# Editing a minibinder against a Caulobacter recombinase family protein

The target was a recombinase family protein from an unclassified Caulobacter, possibly a single domain of it: MARIIGYDRGLTGGDVPALTALGCEESFIDARPGTSVMLPSLEAAVERLSPGDVLAVLRLGAMGHDLRDLAPRLLALHRRGLHLVSRDDGVDTRADGGRFFEFVQMLARLQDEAAAERRKRAEPGATTRAADISDDDWDEIEPQLAAGEISVAQAAEILDVSRAAVLRRMKA

The starting design was a minibinder of 67 residues: SIEAYMDKVVDKAKEFVSKAKNKEERYELLEKFIDEVLESEEFFEFLEELKNSGSSLHREIYNFLVN

Modelled complex:
Amino acid sequence: MARIIGYDRGLTGGDVPALTALGCEESFIDARPGTSVMLPSLEAAVERLSPGDVLAVLRLGAMGHDLRDLAPRLLALHRRGLHLVSRDDGVDTRADGGRFFEFVQMLARLQDEAAAERRKRAEPGATTRAADISDDDWDEIEPQLAAGEISVAQAAEILDVSRAAVLRRMKA
Amino acid sequence: SIEAYMDKVVDKAKEFVSKAKNKEERYELLEKFIDEVLESEEFFEFLEELKNSGSSLHREIYNFLVN
């Protein structure tokens, strides 16, 4: 019988009741900021799965910071014969004939070639720095900070930023 | 639509590479197909549709393809 394992990510934990409602027998949670590239609980969840089993998430963004992080993870699932369910994105690879993974593969190929063309024409240029604290992360932590449930130092540690960055965000 | 375009591209890619006689030719045909897609007016229209969609997933796809 195929296993369904849930995964979620958030600074205050995951929505385990929602994952249970999807039929997940076990759920793995990373309490990490949205900008983190390290998702050890996701890796552990995927290691629990065998070909034919299902990884279930509430949204694709739980599995990666952006599509550049996400696409390799999705293709790795596919290479191992794993299925993916993403509730909010309407994805269920058990029911789509593998079409979702074909889309991801095609997007990756298009991206590779488009990026190569951009490099040919692009001047060496500055890249924009990621914001120190995303709006989503701030919305998740700010109520606890305002209520005095955590300190500025604790917020900085949870968000993986300097205390100065937290203080600056509080004054905005 | 976004899904209809991606369905069409995936199906056309499969058809285009079905003519290949070995893995090496298959990669060559696929590379040529991708180049043709990126030069097409339809792909440009697809990028504009993604940009203006209002869906966070569509914005992520747009950013993935242009950045």

Nothing was tested at the bench; all structures and effects on binding were computed.

The site centered on a target helix bearing the hydrophobic residues Phe103, Met106, Leu107 and Leu110, bordered by the charged Arg99, Glu102, Arg109 and Glu113. Binder helix 1 lay against the Phe103 end, and helix 2 against the stretch around Leu110. Helix 4 reached from target Leu107 and Gln111 across to Asp66, Leu67 and Arg68. Each trial edited the incumbent, the best design up to that point, and was compared with it.

1. The edit p.Val9Gln was predicted to bind far worse and was discarded. Val9, in binder helix 1, had rested against target Met106, whereas the variant could not be placed reliably on the target. A polar amide was probably a poor partner for the greasy methionine side chain.

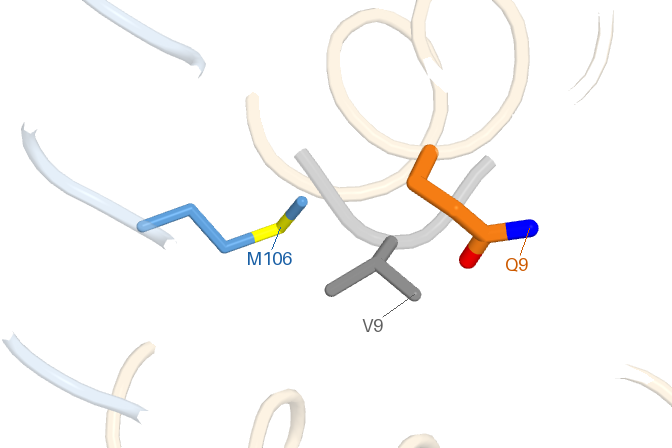
The edit p.Val9Gln beside target Met106, with the old side chain in gray, the new one in orange and the target residue in blue. Only one of the repeated predictions is pictured each time, with dashes for its possible hydrogen bonds; some don't hold up in repeat predictions, and the text doesn't count them.

2. With p.Val10Tyr, predicted binding was greatly reduced, and the starting design stayed. Binder Val10 had nestled among target Glu102, Phe103 and Met106. No dependable complex emerged with tyrosine, suggesting that its ring was too large for a space that suited valine.

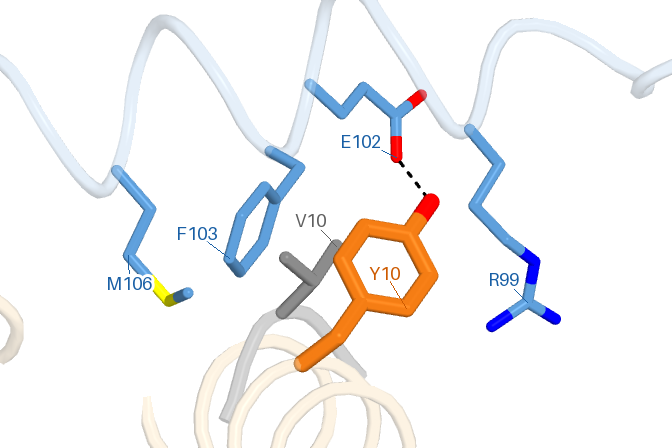
The edit p.Val10Tyr with target Arg99, Glu102, Phe103 and Met106.

3. The edit p.Met6Trp brought a large predicted loss and was dropped. In helix 1, Met6 had touched target Phe103, Met106 and Leu107; the variant's position was uncertain. Both side chains are hydrophobic, but a rigid indole perhaps could not follow a surface to which flexible methionine conformed.

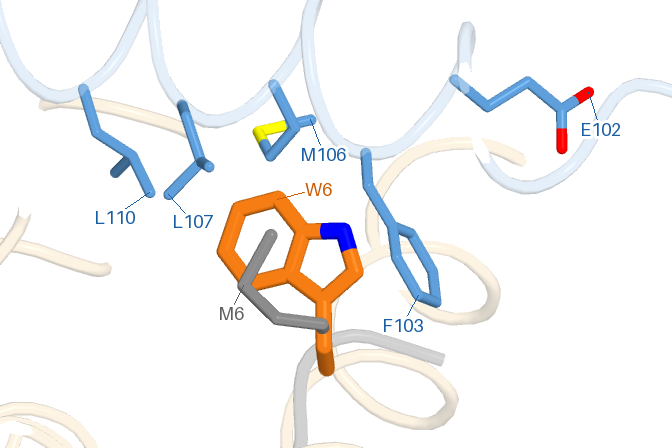
The edit p.Met6Trp, overlaid on the earlier pose, near target Phe103, Met106 and Leu107.

4. The p.Val37Ala variant was expected to be a much weaker binder and was set aside. Val37, in binder helix 2, had contacted target Leu110, and alanine left no convincing binding arrangement. Trimming the side chain may have opened a gap beside the leucine or loosened the binder's own core.

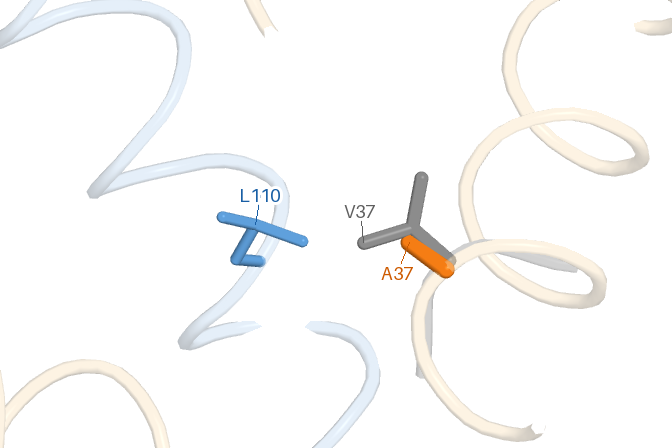
The edit p.Val37Ala, overlaid on the earlier pose, beside target Leu110.

5. In helix 4, p.Leu65Trp was predicted to be very harmful, so leucine stayed. It had fitted against target Leu107, Leu110 and Gln111. The variant lacked a reliable pose, plausibly because tryptophan crowded the middle of this largely hydrophobic face.

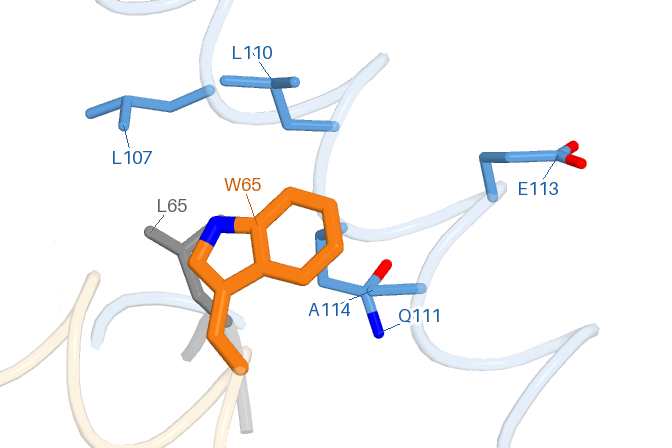
The edit p.Leu65Trp, overlaid on the earlier pose, near target Leu107, Leu110 and Gln111.

6. Together, p.Val10Tyr, p.Leu30Lys and p.Phe64Tyr gave a large predicted loss, and none was kept. Val10 had met the target around Phe103, Leu30 had lain against target Arg109, and Phe64 had sat among target Leu67, Arg68, Leu107, Ala108 and Gln111. The new contacts could not be assigned. Since p.Val10Tyr had been damaging alone, the trial said little about its companions.

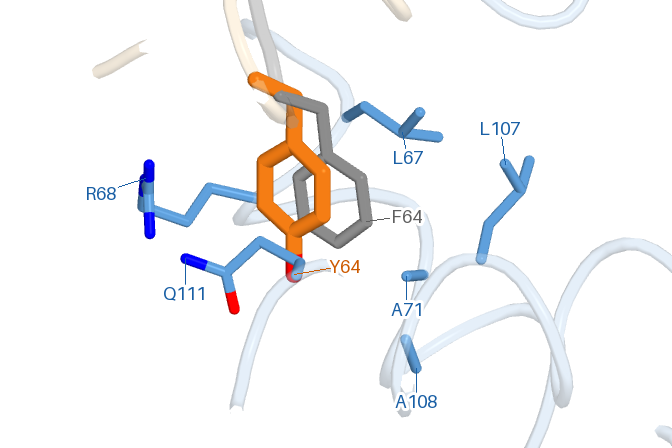
The edit p.Phe64Tyr, overlaid on the earlier pose, among target Leu67, Arg68, Leu107 and Gln111.

7. The p.Glu31Gln variant was predicted to bind better and became the incumbent. Glu31, in helix 2, had made no consistent target contact, and Gln31 only grazed target Glu113. So light a touch hardly explained the gain, although removing a negative charge near that glutamate may have eased repulsion.

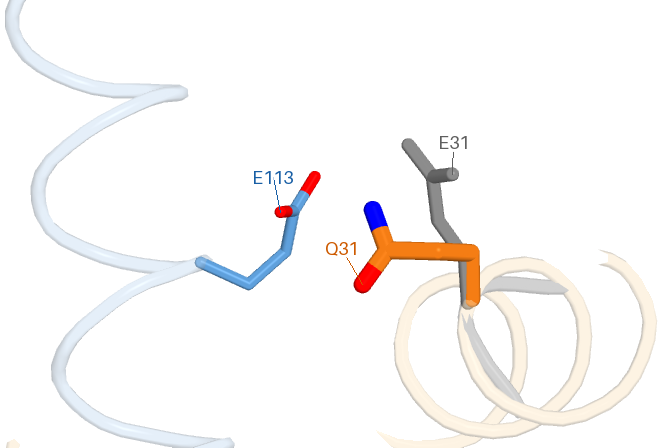
The edit p.Glu31Gln beside target Glu113, with the old binder overlaid on the new pose.

8. On its own, p.Leu30Lys sharply reduced predicted binding and was rejected. Binder Leu30 had leaned on target Arg109, while the variant found no trustworthy placement. Leucine can lie along the hydrocarbon stem of arginine, but lysine presumably brought like charges together.

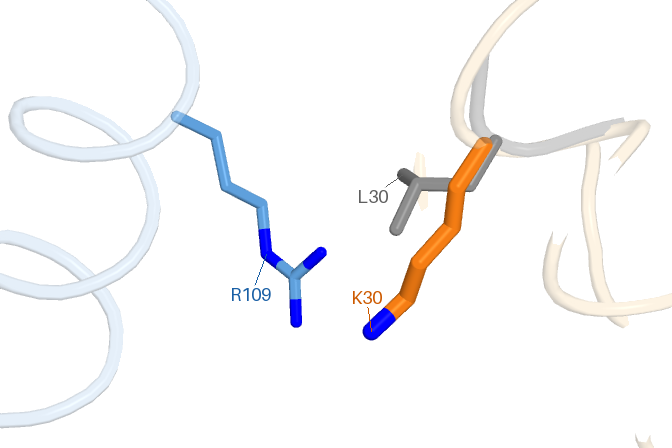
The edit p.Leu30Lys, overlaid on the earlier pose, beside target Arg109.

9. Applied to the Gln31 design, p.Val10Tyr was predicted to bind far worse, and the incumbent stood. Here Val10 had touched target Arg99, Glu102 and Phe103. Tyrosine again left the complex unresolved, consistent with a size limit that the change in helix 2 had not relieved.

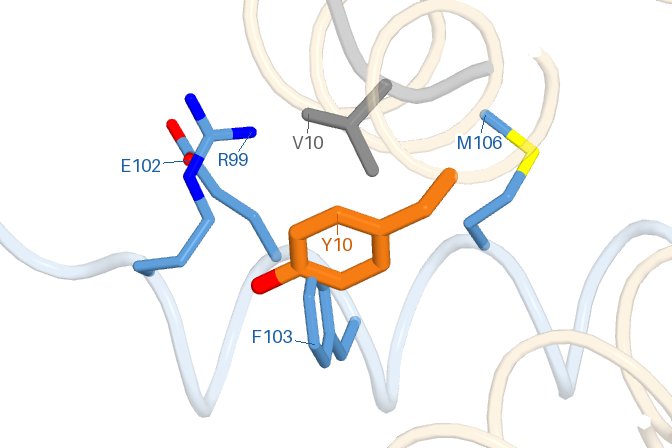
The edit p.Val10Tyr, overlaid on the earlier pose, with target Arg99, Glu102, Phe103 and Met106.

10. The edit p.Ile34Ala was predicted to be about harmless, but was not adopted. Ile34, in helix 2, had contacted target Met106, Arg109, Leu110 and Glu113, whereas alanine reached only Arg109. An extensively contacting side chain thus appeared dispensable, and the contacts did not explain the contrast with nearby binder Val37.

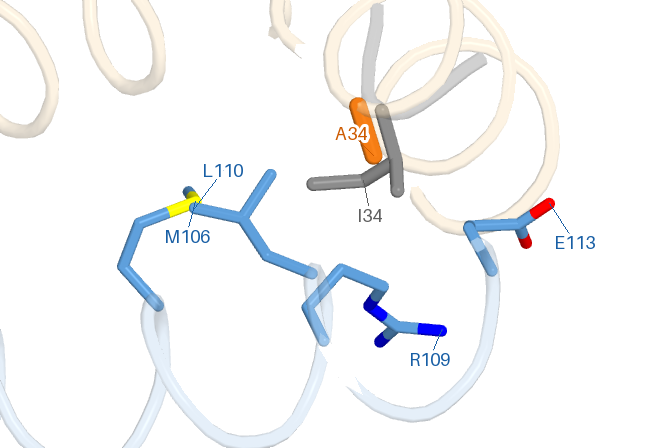
The edit p.Ile34Ala with target Met106, Arg109, Leu110 and Glu113.

11. The combination of p.Asp11Thr, p.Glu39Asn and p.Phe64Thr was expected to make a far weaker binder and was discarded. Binder Asp11 had formed a salt bridge with target Arg99, Glu39 had brushed target Arg163, and Phe64 had bridged target Leu67 and Leu107. No credible pose remained. Losing the charge pair or the aromatic ring could have been responsible, but the edits were not separated.

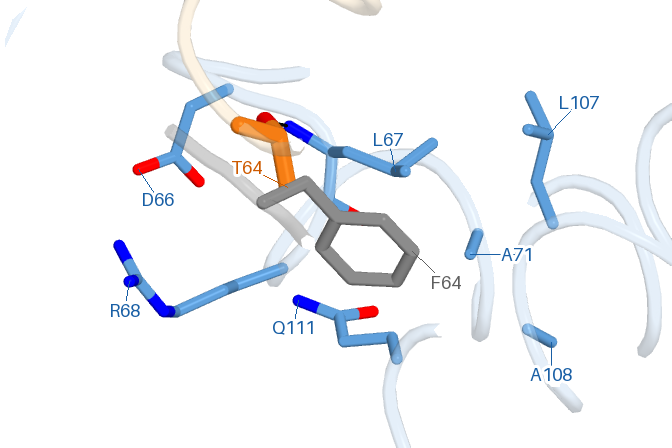
The edit p.Phe64Thr among target Leu67, Arg68, Leu107 and Gln111.

12. After p.Ile61Phe, predicted binding was essentially unchanged, and isoleucine was retained. Either side chain in helix 4 contacted target Leu67 and Leu107, so there seemed to be room for a ring. Hydrogen bonds appeared from binder Gln31 to target Glu113 and from binder Glu60 to the backbone of target Leu67, without evident benefit.

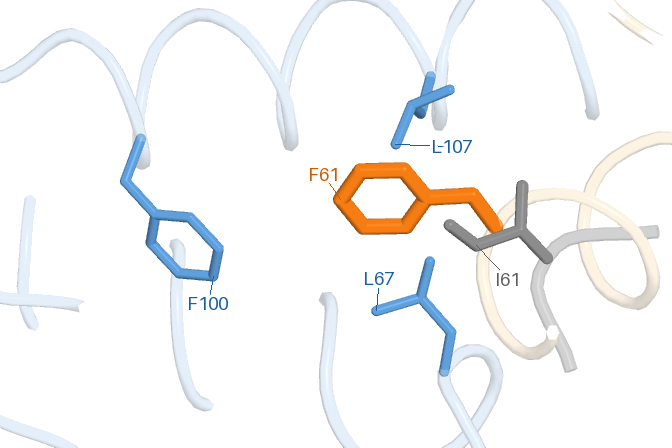
The edit p.Ile61Phe with target Leu67, Phe100 and Leu107.

13. The edit p.Leu38Phe was predicted to be severely harmful and was not kept. Leu38, in helix 2, had sat against target Leu110, Glu113 and Ala114; the variant could not be positioned with confidence. Unlike binder position 61, this spot apparently could not accommodate a broad, flat ring.

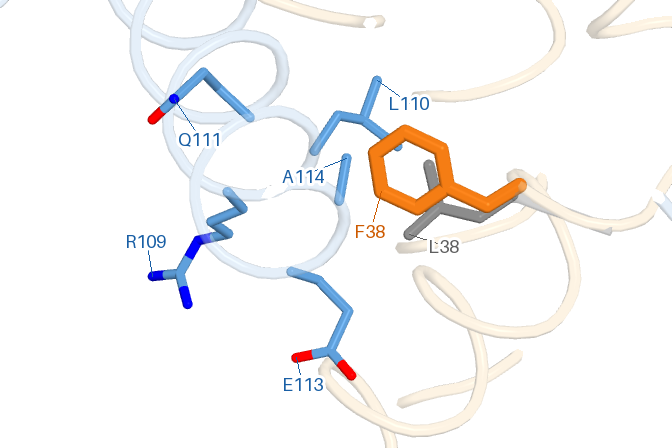
The edit p.Leu38Phe, overlaid on the earlier pose, near target Leu110, Glu113 and Ala114.

14. Combining p.Asp7Asn, p.Tyr27Glu and p.Phe64Tyr improved predicted binding, and all three entered the incumbent. Asn7 still touched target Phe103 but gave up the salt bridge to Arg99. Glu27 paired with target Arg109, where Tyr27 had made no lasting contact, and Tyr64 kept the neighbors of Phe64. Elsewhere, binder Gln31 gained hydrogen bonds to target Arg109 and Glu113, and binder Asp35 was no longer close to target Glu117. Better polar pairing around Arg109 was a plausible cause, though no single edit could be credited.

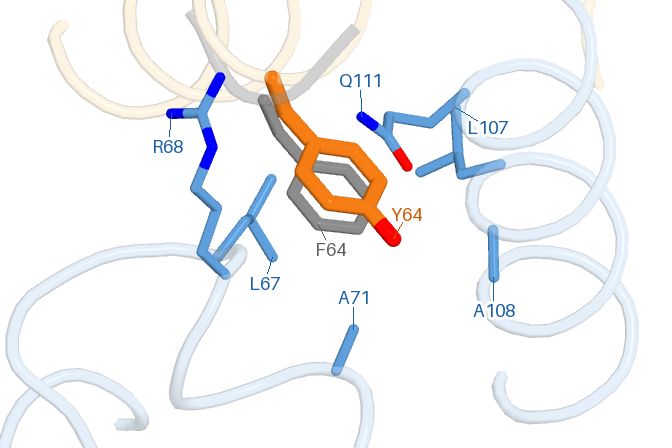
The edit p.Phe64Tyr among target Leu67, Arg68, Leu107 and Gln111.

15. The edit p.Asp35Ala produced a large predicted loss, so aspartate stayed. Asp35, in helix 2, had lain near the similarly charged target Glu113, and its removal might have been expected to help. Instead, the variant had no well-defined pose, a result the contacts did not explain.

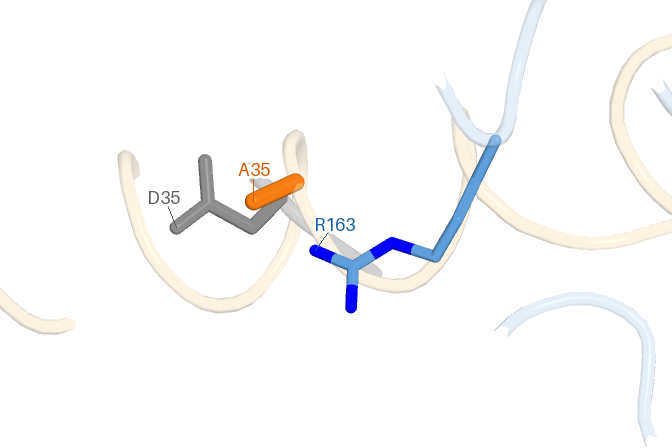
The edit p.Asp35Ala, overlaid on the earlier pose, with target Arg163.

16. With p.Ser56Glu, predicted binding stayed about the same, and the incumbent was retained. Neither residue at this helix 4 position engaged the target consistently, which probably explained why the added charge mattered little.

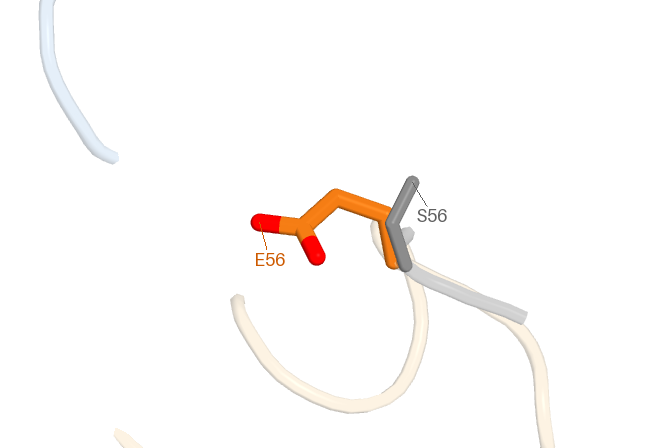
The edit p.Ser56Glu, with no target residue near enough to draw.

17. In the design carrying Glu27, p.Leu30Lys was predicted to bind much worse and was dropped. Lys30 lay against target Arg109 as leucine had, but now placed a positive charge beside it, supporting the repulsion inferred in trial 8. Helix 1 was affected too: binder Asn7 lost contact with target Phe103, and binder Val10 with target Met106.

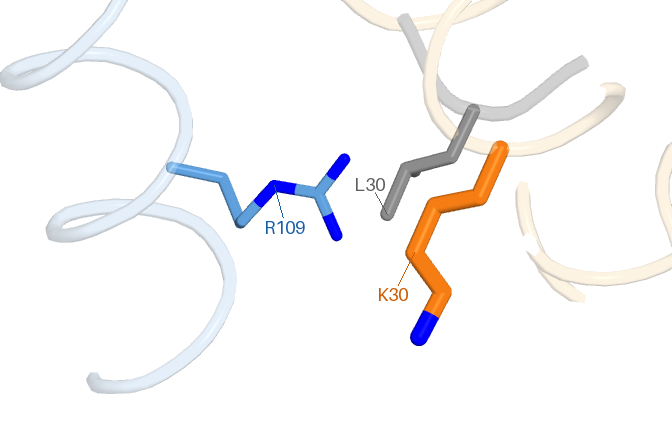
The edit p.Leu30Lys beside target Arg109.

18. Made on the same incumbent, p.Val10Tyr gave a steep predicted loss, and valine remained. Its contacts with target Glu102, Phe103 and Met106 gave way to an uncertain complex. The same outcome on three backgrounds pointed to a local problem of fit.

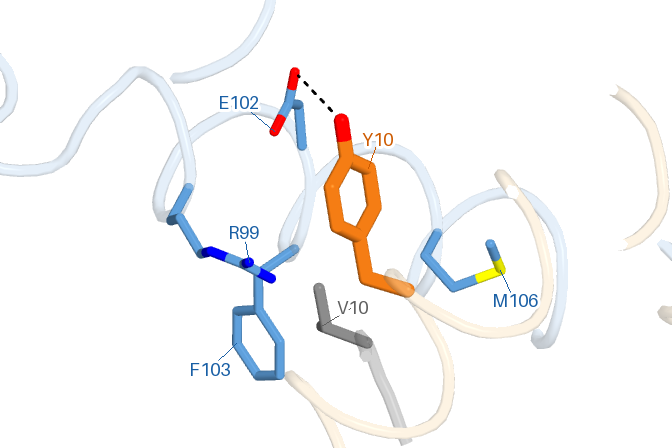
The edit p.Val10Tyr with target Arg99, Glu102, Phe103 and Met106.

19. The edit p.Glu60Met was predicted to be helpful and was carried forward. Glu60, in helix 4, had touched target Asp66 and Leu67 and hydrogen-bonded to the Leu67 backbone, at the price of holding two acids close together. Met60 instead contacted target His65 and Leu70, while binder Leu57 gained contacts with target Leu60 and Asp89. Relief of repulsion and the new packing probably outweighed the lost hydrogen bond.

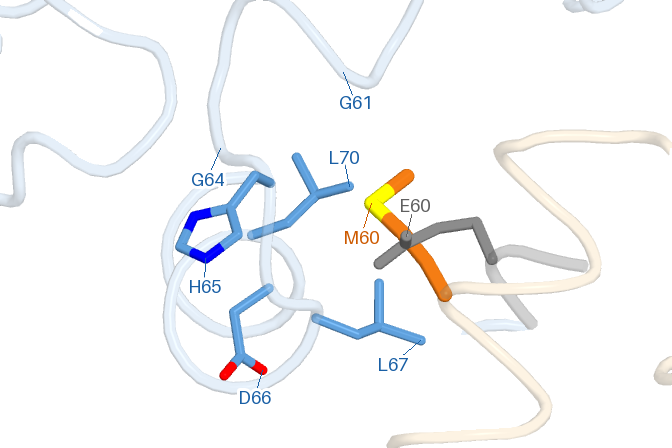
The edit p.Glu60Met near target His65, Asp66, Leu67 and Leu70.

The best design came from trial 19 and carried p.Asp7Asn, p.Tyr27Glu, p.Glu31Gln, p.Glu60Met and p.Phe64Tyr. It was predicted to bind far better than the start, with a confidently modelled interface. Its sequence was: SIEAYMNKVVDKAKEFVSKAKNKEEREELLQKFIDEVLESEEFFEFLEELKNSGSSLHRMIYNYLVN

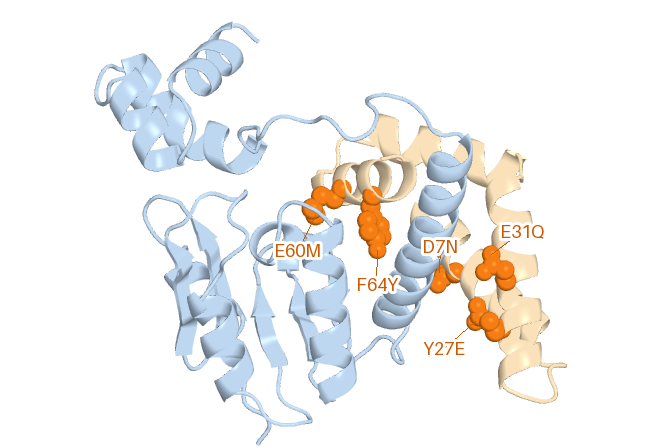
The whole final complex, with the target in pale blue, the binder in pale orange and side chains that differ from the start as orange spheres.

Overall, the predictions favored a binder that covered target Phe103, Met106, Leu107 and Leu110 with closely sized, nonaromatic hydrophobic side chains: Met6, Val9, Val10, Val37, Leu38 and Leu65. They disfavored the aromatic replacements tried at binder positions 6, 10, 38 and 65, glutamine at 9 and alanine at 37. Binder position 34 tolerated alanine and 61 tolerated phenylalanine, while every incumbent kept an aromatic ring at 64, between target Leu67 and Leu107.

Around that core, the predictions favored neutral side chains near two target acids, with binder Gln31 by Glu113 and binder Met60 replacing the glutamate by Asp66. The best design met target Arg109 with Leu30, Glu27 and Gln31, and held salt bridges from binder Asp11, Lys14 and Arg59 to target Arg99, Glu102 and Asp135, respectively, although no salt bridge was tested alone. The changes to avoid at this rim were lysine at binder position 30 and alanine at 35, where the predictions preferred aspartate despite its acidic neighbor.